# Shaping a minibinder against bacterial S-adenosylmethionine decarboxylase proenzyme

The target is bacterial S-adenosylmethionine decarboxylase proenzyme.

Target sequence: MKNYGKELILDLHDCDPSTFTRKSIKEFFKELCELIDMEREKLVWRDYKGLPKEYAIAPPHLKGISAVQFIKTSNITVHTLEELKRIYINIFSCKTFKESDVWEFAKKWFKGTIVNFAVVNRT

Starting binder: SIKATQTDLDQLQGILENTARQNGVDPGELERAKEEMRQVVRETGDLSALMDLFVRHAQEFRAQQ

Folding the sequences together gives this model.
Amino acid sequence: MKNYGKELILDLHDCDPSTFTRKSIKEFFKELCELIDMEREKLVWRDYKGLPKEYAIAPPHLKGISAVQFIKTSNITVHTLEELKRIYINIFSCKTFKESDVWEFAKKWFKGTIVNFAVVNRT
Amino acid sequence: SIKATQTDLDQLQGILENTARQNGVDPGELERAKEEMRQVVRETGDLSALMDLFVRHAQEFRAQQ
């Protein structure tokens, strides 16, 4: 029985937190989707934009940006933590893609070390 | 094709070691997997081939839970 698709999970530590901005993340989604040939749709943000008081008191494990890039074949998510210098990335697609391309691209973009990397088949 | 570096191999082996520990994998099985990873790099130098092998072993280790 053929799987519906797969989900790539990657965790990066020791990243450059200057890359944890809406501008950088939007460009990351654009370039990633061109690299792995995915068609982008709606992009949705959850962060502290317009909430400076909440941002100021946010603890390190909550101080960051979450985003969902919808694609024709499912979705891509990121979750950054600027004080911890970490990003958590999920790529779920029924269209095949090369994990090795993502490995190289994500490391270069966020200037971090991949400490977790997993593929889960989706049935 | 993207070439596998020694840094790539070290990082992937570290992730596999952590996966094995989390799932109670036999140390001998882990060492055999790591040697297969070294061998595919010696034979091909190809990151995609190394990654395919890594994904297979990591999935097998998680299935032992």

All structures and binding outcomes here are computed, and none is measured.

## Helices 1 and 3 against the target

The first variant, T7S in binder helix 1, comes out ahead of the starting design in the prediction. Thr7 has no stable contact, while Ser7 just grazes target Lys107. Elsewhere, binder Ile2 gains packing against target Asp101, binder Asp52 no longer sits near the like charge of target Glu99, and binder Gln59 loses its hydrogen bond to the target backbone. These indirect shifts may matter more than the serine's own contact. This variant becomes the template, the best design so far, on which new swaps are made.

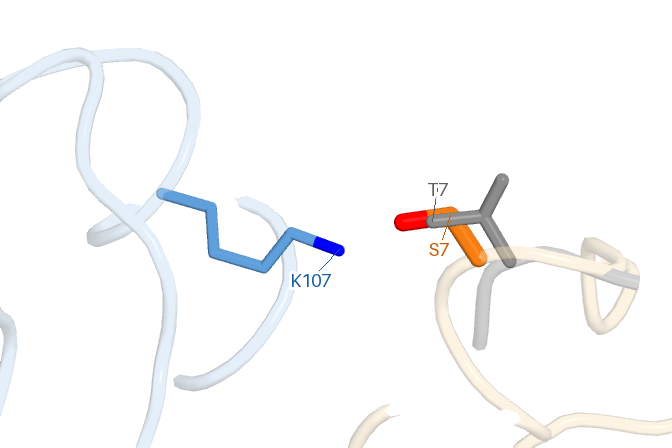
T7S near target Lys107, with the old side chain gray, the new one orange and the target blue. These views use one predicted model apiece and draw its polar contacts as dashes; only those that persist from model to model count as bonds in the text.

L47I, in helix 3, falls behind the template in the prediction and is dropped. Both side chains rest against target Ser100 and Trp103, but the earlier indirect shifts reverse, and binder Leu12 and Val55 lose touch with target Phe117. Isoleucine branches next to the backbone, which may alter how the helix sits.

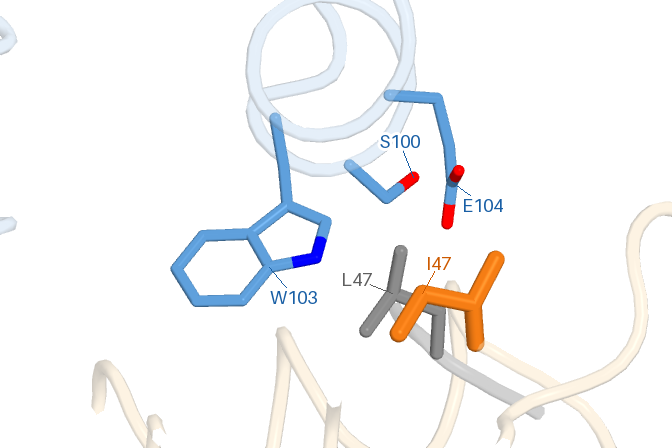
L47I beside target Ser100, Trp103 and Glu104.

With I15A, in helix 1, the binder comes out far behind. Ile15 lies across target strand residues Val115, Asn116 and Phe117, whereas the alanine variant cannot be placed reliably on the target. A lone methyl group probably covers too little of that strand.

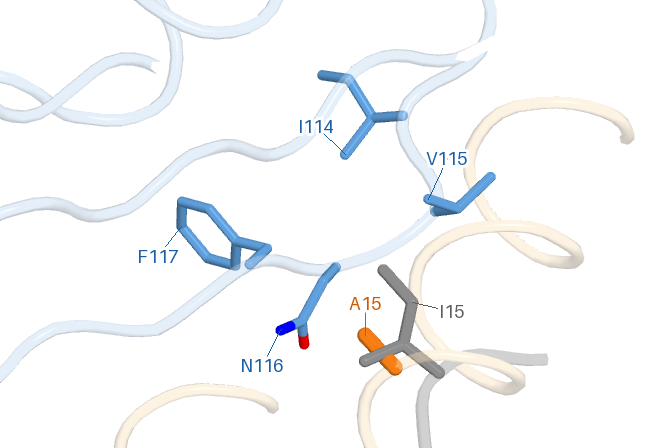
I15A beside target Ile114, Val115, Asn116 and Phe117.

The prediction puts V55Q, in helix 3, ahead, and the swap joins the template. Valine and glutamine both lie against target Phe117 and Val119, so the contacts do not explain the gain. Glutamine generally suits a helix better than valine, which may contribute.

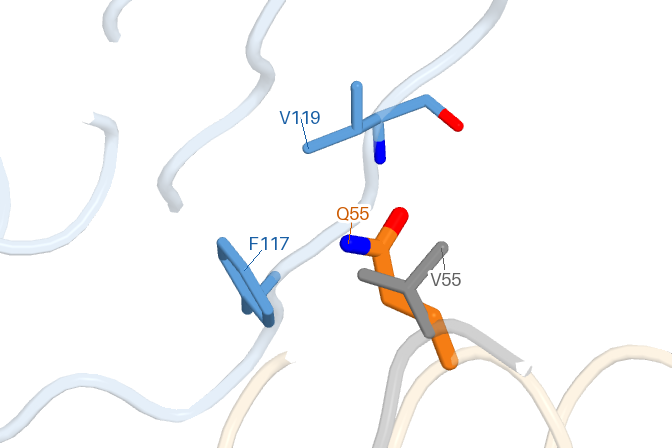
V55Q beside target Phe117 and Val119.

I15W lands far behind the new template. The packing of Ile15 along the target strand gives way to an uncertain binding pose. Tryptophan is hydrophobic too, but its rigid double ring is probably too bulky here.

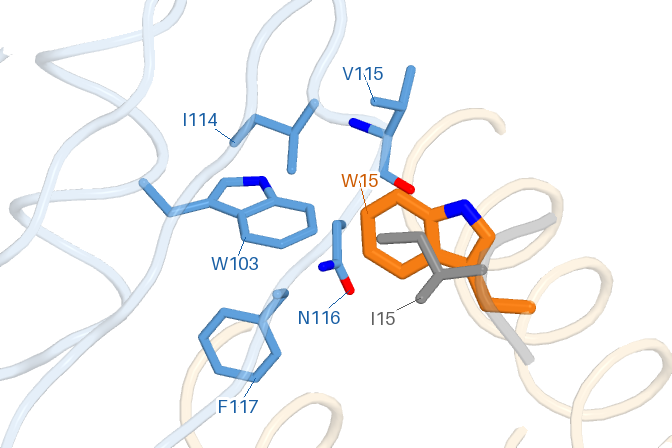
I15W with target Trp103 and Ile114 through Phe117.

Q11E + M51P + Q55R + H57I comes out far behind in the prediction, without a dependable pose. In the template, Gln11 of helix 1 touches target Trp103 and Thr113 and hydrogen-bonds to Lys107 and the Ile114 backbone. In helix 3, Met51 covers target Glu99, Ser100, Trp103 and Phe117, Gln55 meets the target strand, and His57 has no lasting contact. Proline, which breaks helical hydrogen bonding, is a plausible cause, though no swap is isolated.

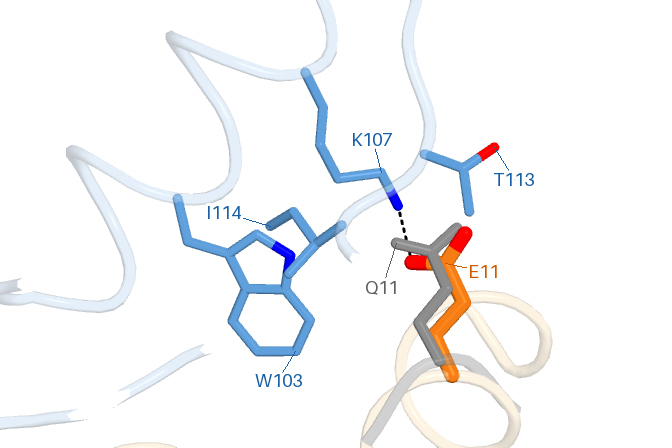
Q11E with target Trp103, Lys107, Thr113 and Ile114.

I15M leaves the design far behind as well. Methionine keeps the isoleucine's strand contacts and adds target Trp103 and Ile114. Meanwhile binder Gln11 loses its packing on Trp103, and binder Leu47 reaches target Glu104. In this template the longer side chain may disturb its neighbor, so wider contact need not mean a better fit.

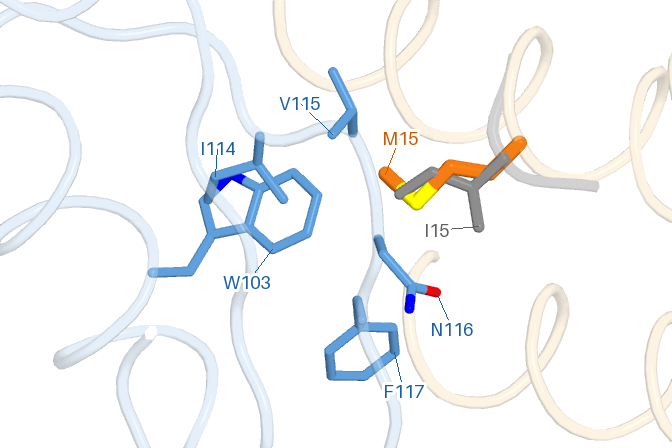
I15M with target Trp103 and Ile114 through Phe117.

## Around the target helix and along the rim

For I2V + D8E + L47P + F54W, the prediction is far behind, and no reliable pose emerges. The template's loop residue Ile2 meets target Ser100, Asp101 and Glu104, while Asp8 in helix 1 hydrogen-bonds to target Trp103 and forms a salt bridge with Lys107. In helix 3, Leu47 rests on the target helix and Phe54 on target Phe117. Another helical proline is suspect, but any of these swaps could contribute.

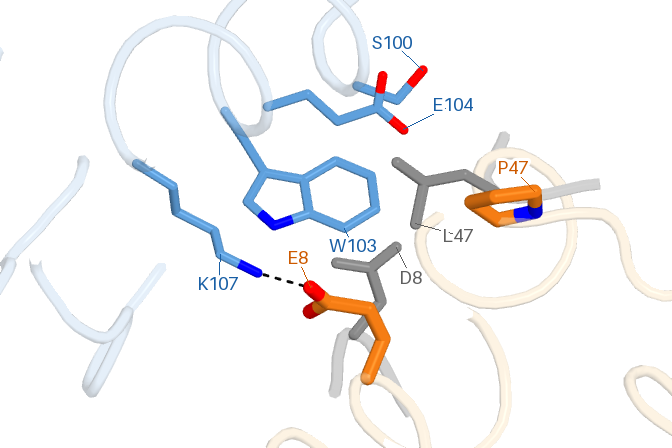
D8E + L47P with target Ser100, Trp103, Glu104 and Lys107.

Q59E, late in helix 3, comes out about level with the template and is not kept. Neither glutamine nor glutamate holds a contact with the target here, which probably explains why the added charge matters little.

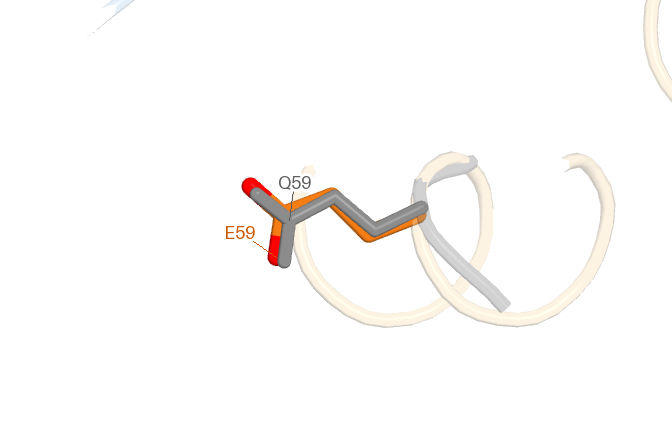
Q59E, with no target residue near enough to be drawn.

S7A + I15K + S48T + M51R falls far behind in the prediction, and its placement is uncertain. The swaps alter Ser7 at the rim, the nonpolar Ile15 and Met51, and Ser48 of helix 3, which hydrogen-bonds to target Ser100. Burying lysine and arginine at packing positions is likely costly, although their effects cannot be separated from those of the serine swaps.

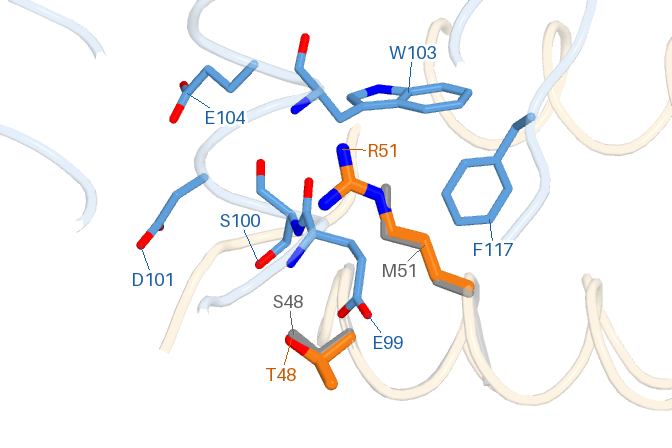
M51R + S48T laid onto the template's pose, with target Glu99, Ser100, Trp103 and Phe117.

Q11E + V41Y + M51L + H57L comes out ahead, and all four swaps enter the template. Glu11 keeps the hydrogen bond to the backbone of target Ile114, forms a salt bridge with target Lys107 where glutamine made a hydrogen bond, and now packs against both. Leu51 covers the same target residues as Met51, while binder Leu12 loses contact with target Phe117. Binder positions 41, in helix 2, and 57 have no steady contact before or after. Charge pairing is an attractive explanation, but the gain belongs to the whole set.

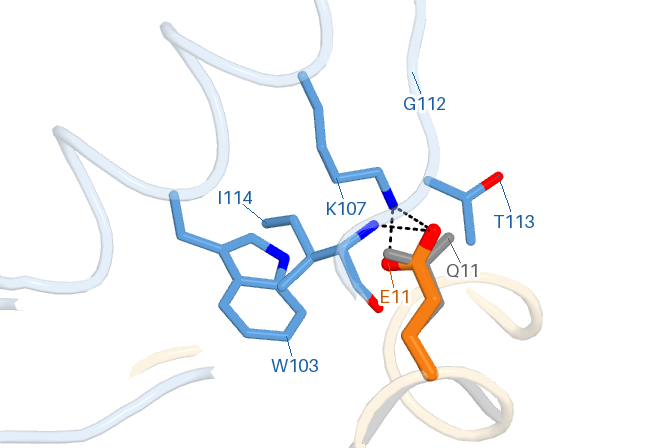
Q11E with target Trp103, Lys107, Gly112, Thr113 and Ile114.

Against this template, S7E + Y41V + L51I + L57F is far behind in the prediction. Ser7, which by now hydrogen-bonds to target Lys107, gives way to a glutamate that forms a salt bridge with it. Ile51 keeps the leucine's partners, and positions 41 and 57 remain off the interface. However, binder Glu11 loses its packing on target Lys107 and Ile114, and binder Ile2 leaves target Ser100. The glutamates may compete for the lysine, or the branched Ile51 may sit poorly in its helix.

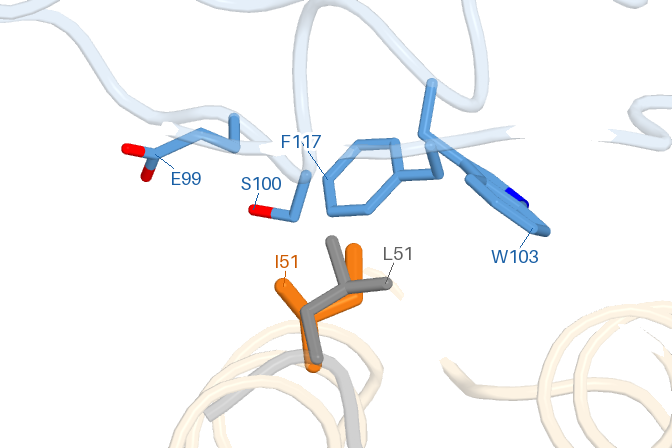
L51I with target Glu99, Ser100, Trp103 and Phe117.

## The target strand and its neighbors

I15L comes out behind the template. Like isoleucine in this design, leucine touches target Val115 and Asn116, and it also reaches Trp103. Because these side chains are isomers, the setback points to shape more than size.

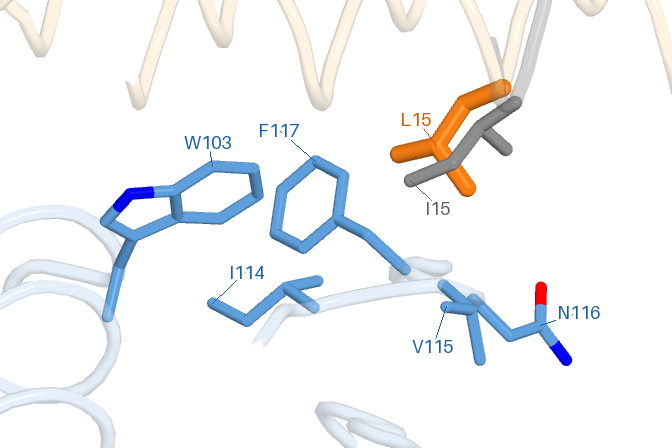
I15L with target Trp103 and Ile114 through Phe117.

The prediction also places F54L behind. Leucine still meets target Phe117, but without an aromatic ring. Binder Ile15 gains contact with target Trp103, and binder Gln55 hydrogen-bonds to the backbone of target Val119, yet binder Asp8 and Glu11 lose packing on target Trp103 and Ile114, respectively. The ring may help seat both helices.

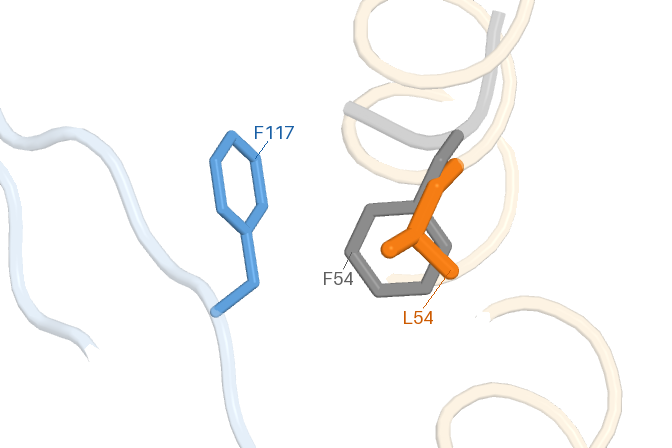
F54L beside target Phe117.

S7D + I15M + L51D + F54N ends up far behind, with no trustworthy pose. Besides altering the helix 1 contacts with target Lys107 and the strand, it puts short polar groups where Leu51 and Phe54 covered the target's aromatic rings. Asp51 could also repel target Glu99, though no single cause is established.

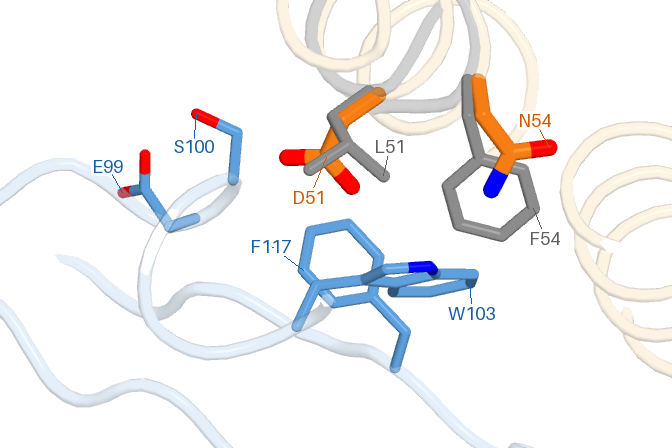
L51D + F54N laid onto the template's pose, with target Glu99, Ser100, Trp103 and Phe117.

D8V + E11R + L12F + F54Y trails far behind in the prediction and cannot be positioned with confidence. It removes the acids that pair with target Lys107 and introduces a positive charge nearby. It also enlarges binder Leu12 and Phe54, which rest on target Trp103 and Phe117, respectively. Repulsion and crowding are both plausible.

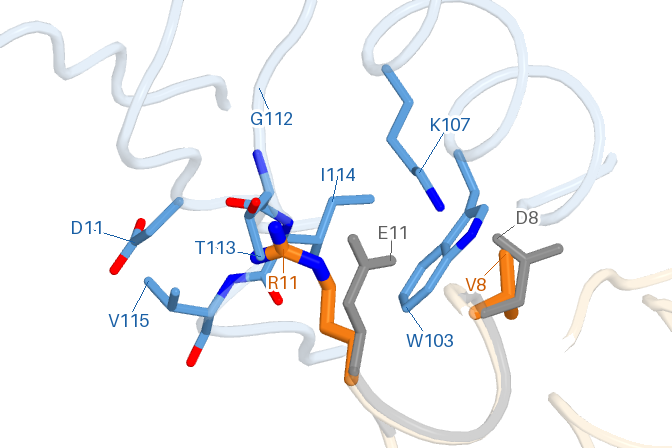
E11R + D8V laid onto the template's pose, with target Trp103, Lys107 and Gly112 through Val115.

S7Q draws roughly level, so the template keeps serine. The hydrogen bond to target Lys107 is replaced by glancing contacts with Lys107, Gly112 and Thr113, suggesting that this bond is dispensable.

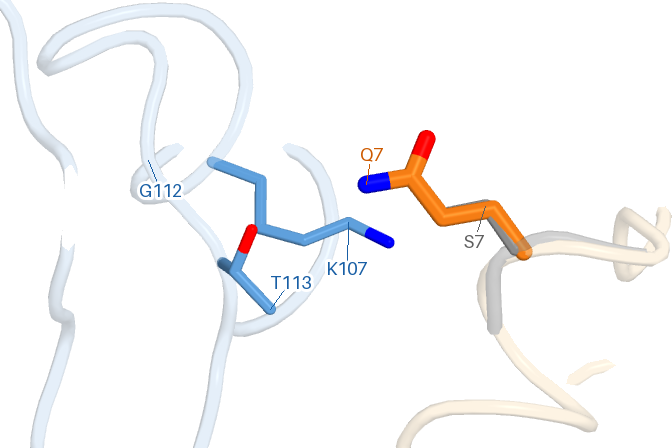
S7Q near target Lys107, Gly112 and Thr113.

G14R + I15M + S48D + A63R comes out about even in the prediction and is not adopted. In helix 1, Arg14 brushes target Thr113 where glycine had no steady contact, and Met15 again spreads onto target Trp103, Ile114 and Phe117. Asp48 keeps the hydrogen bond to target Ser100 and adds a salt bridge with target Lys98, while binder position 63 stays uninvolved. Since I15M alone falls far behind an earlier template, the companion swaps or the changed template may compensate for it.

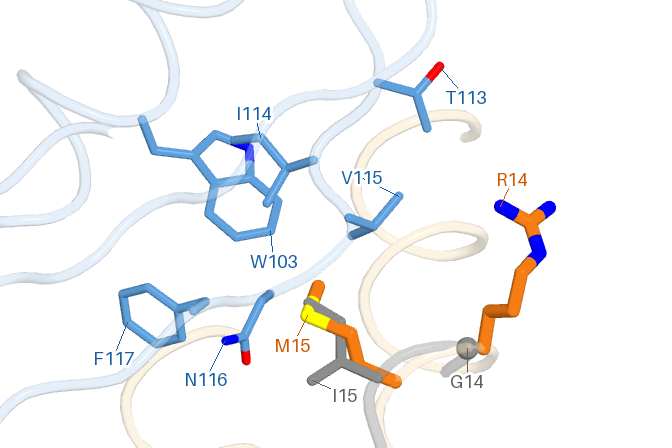
I15M + G14R with target Trp103 and Thr113 through Phe117.

## The whole interface

The best design carries T7S + Q11E + V41Y + M51L + V55Q + H57L. It comes out far ahead of the starting binder in the prediction, with a confidently modelled interface.

Final binder: SIKATQSDLDELQGILENTARQNGVDPGELERAKEEMRQVYRETGDLSALLDLFQRLAQEFRAQQ

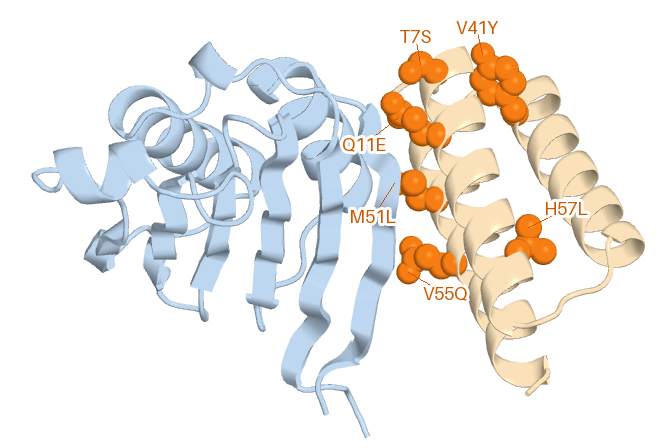
The final complex, with the target pale blue, the binder pale orange and side chains that differ from the start as orange spheres.

The predictions favor a binder that covers target Trp103, Phe117 and the adjoining strand with well-fitted nonpolar side chains. Single swaps support Ile15, Leu47 and Phe54, where even conservative replacements fall behind. Binder Ile2, Leu12 and Leu51 extend the packing, though none is tested alone, and glutamine is preferred to valine at position 55.

Around this core, the favored design pairs Asp8 and Glu11 with target Lys107 and offers Ser48 to target Ser100. Binder position 7 accepts serine or glutamine, and position 59 glutamine or glutamate. The predictions argue against a much smaller or bulkier residue at position 15. Less certainly, because the evidence comes from combined swaps, they disfavor proline in helix 3, charges at positions 15 and 51, and loss of the acids facing target Lys107.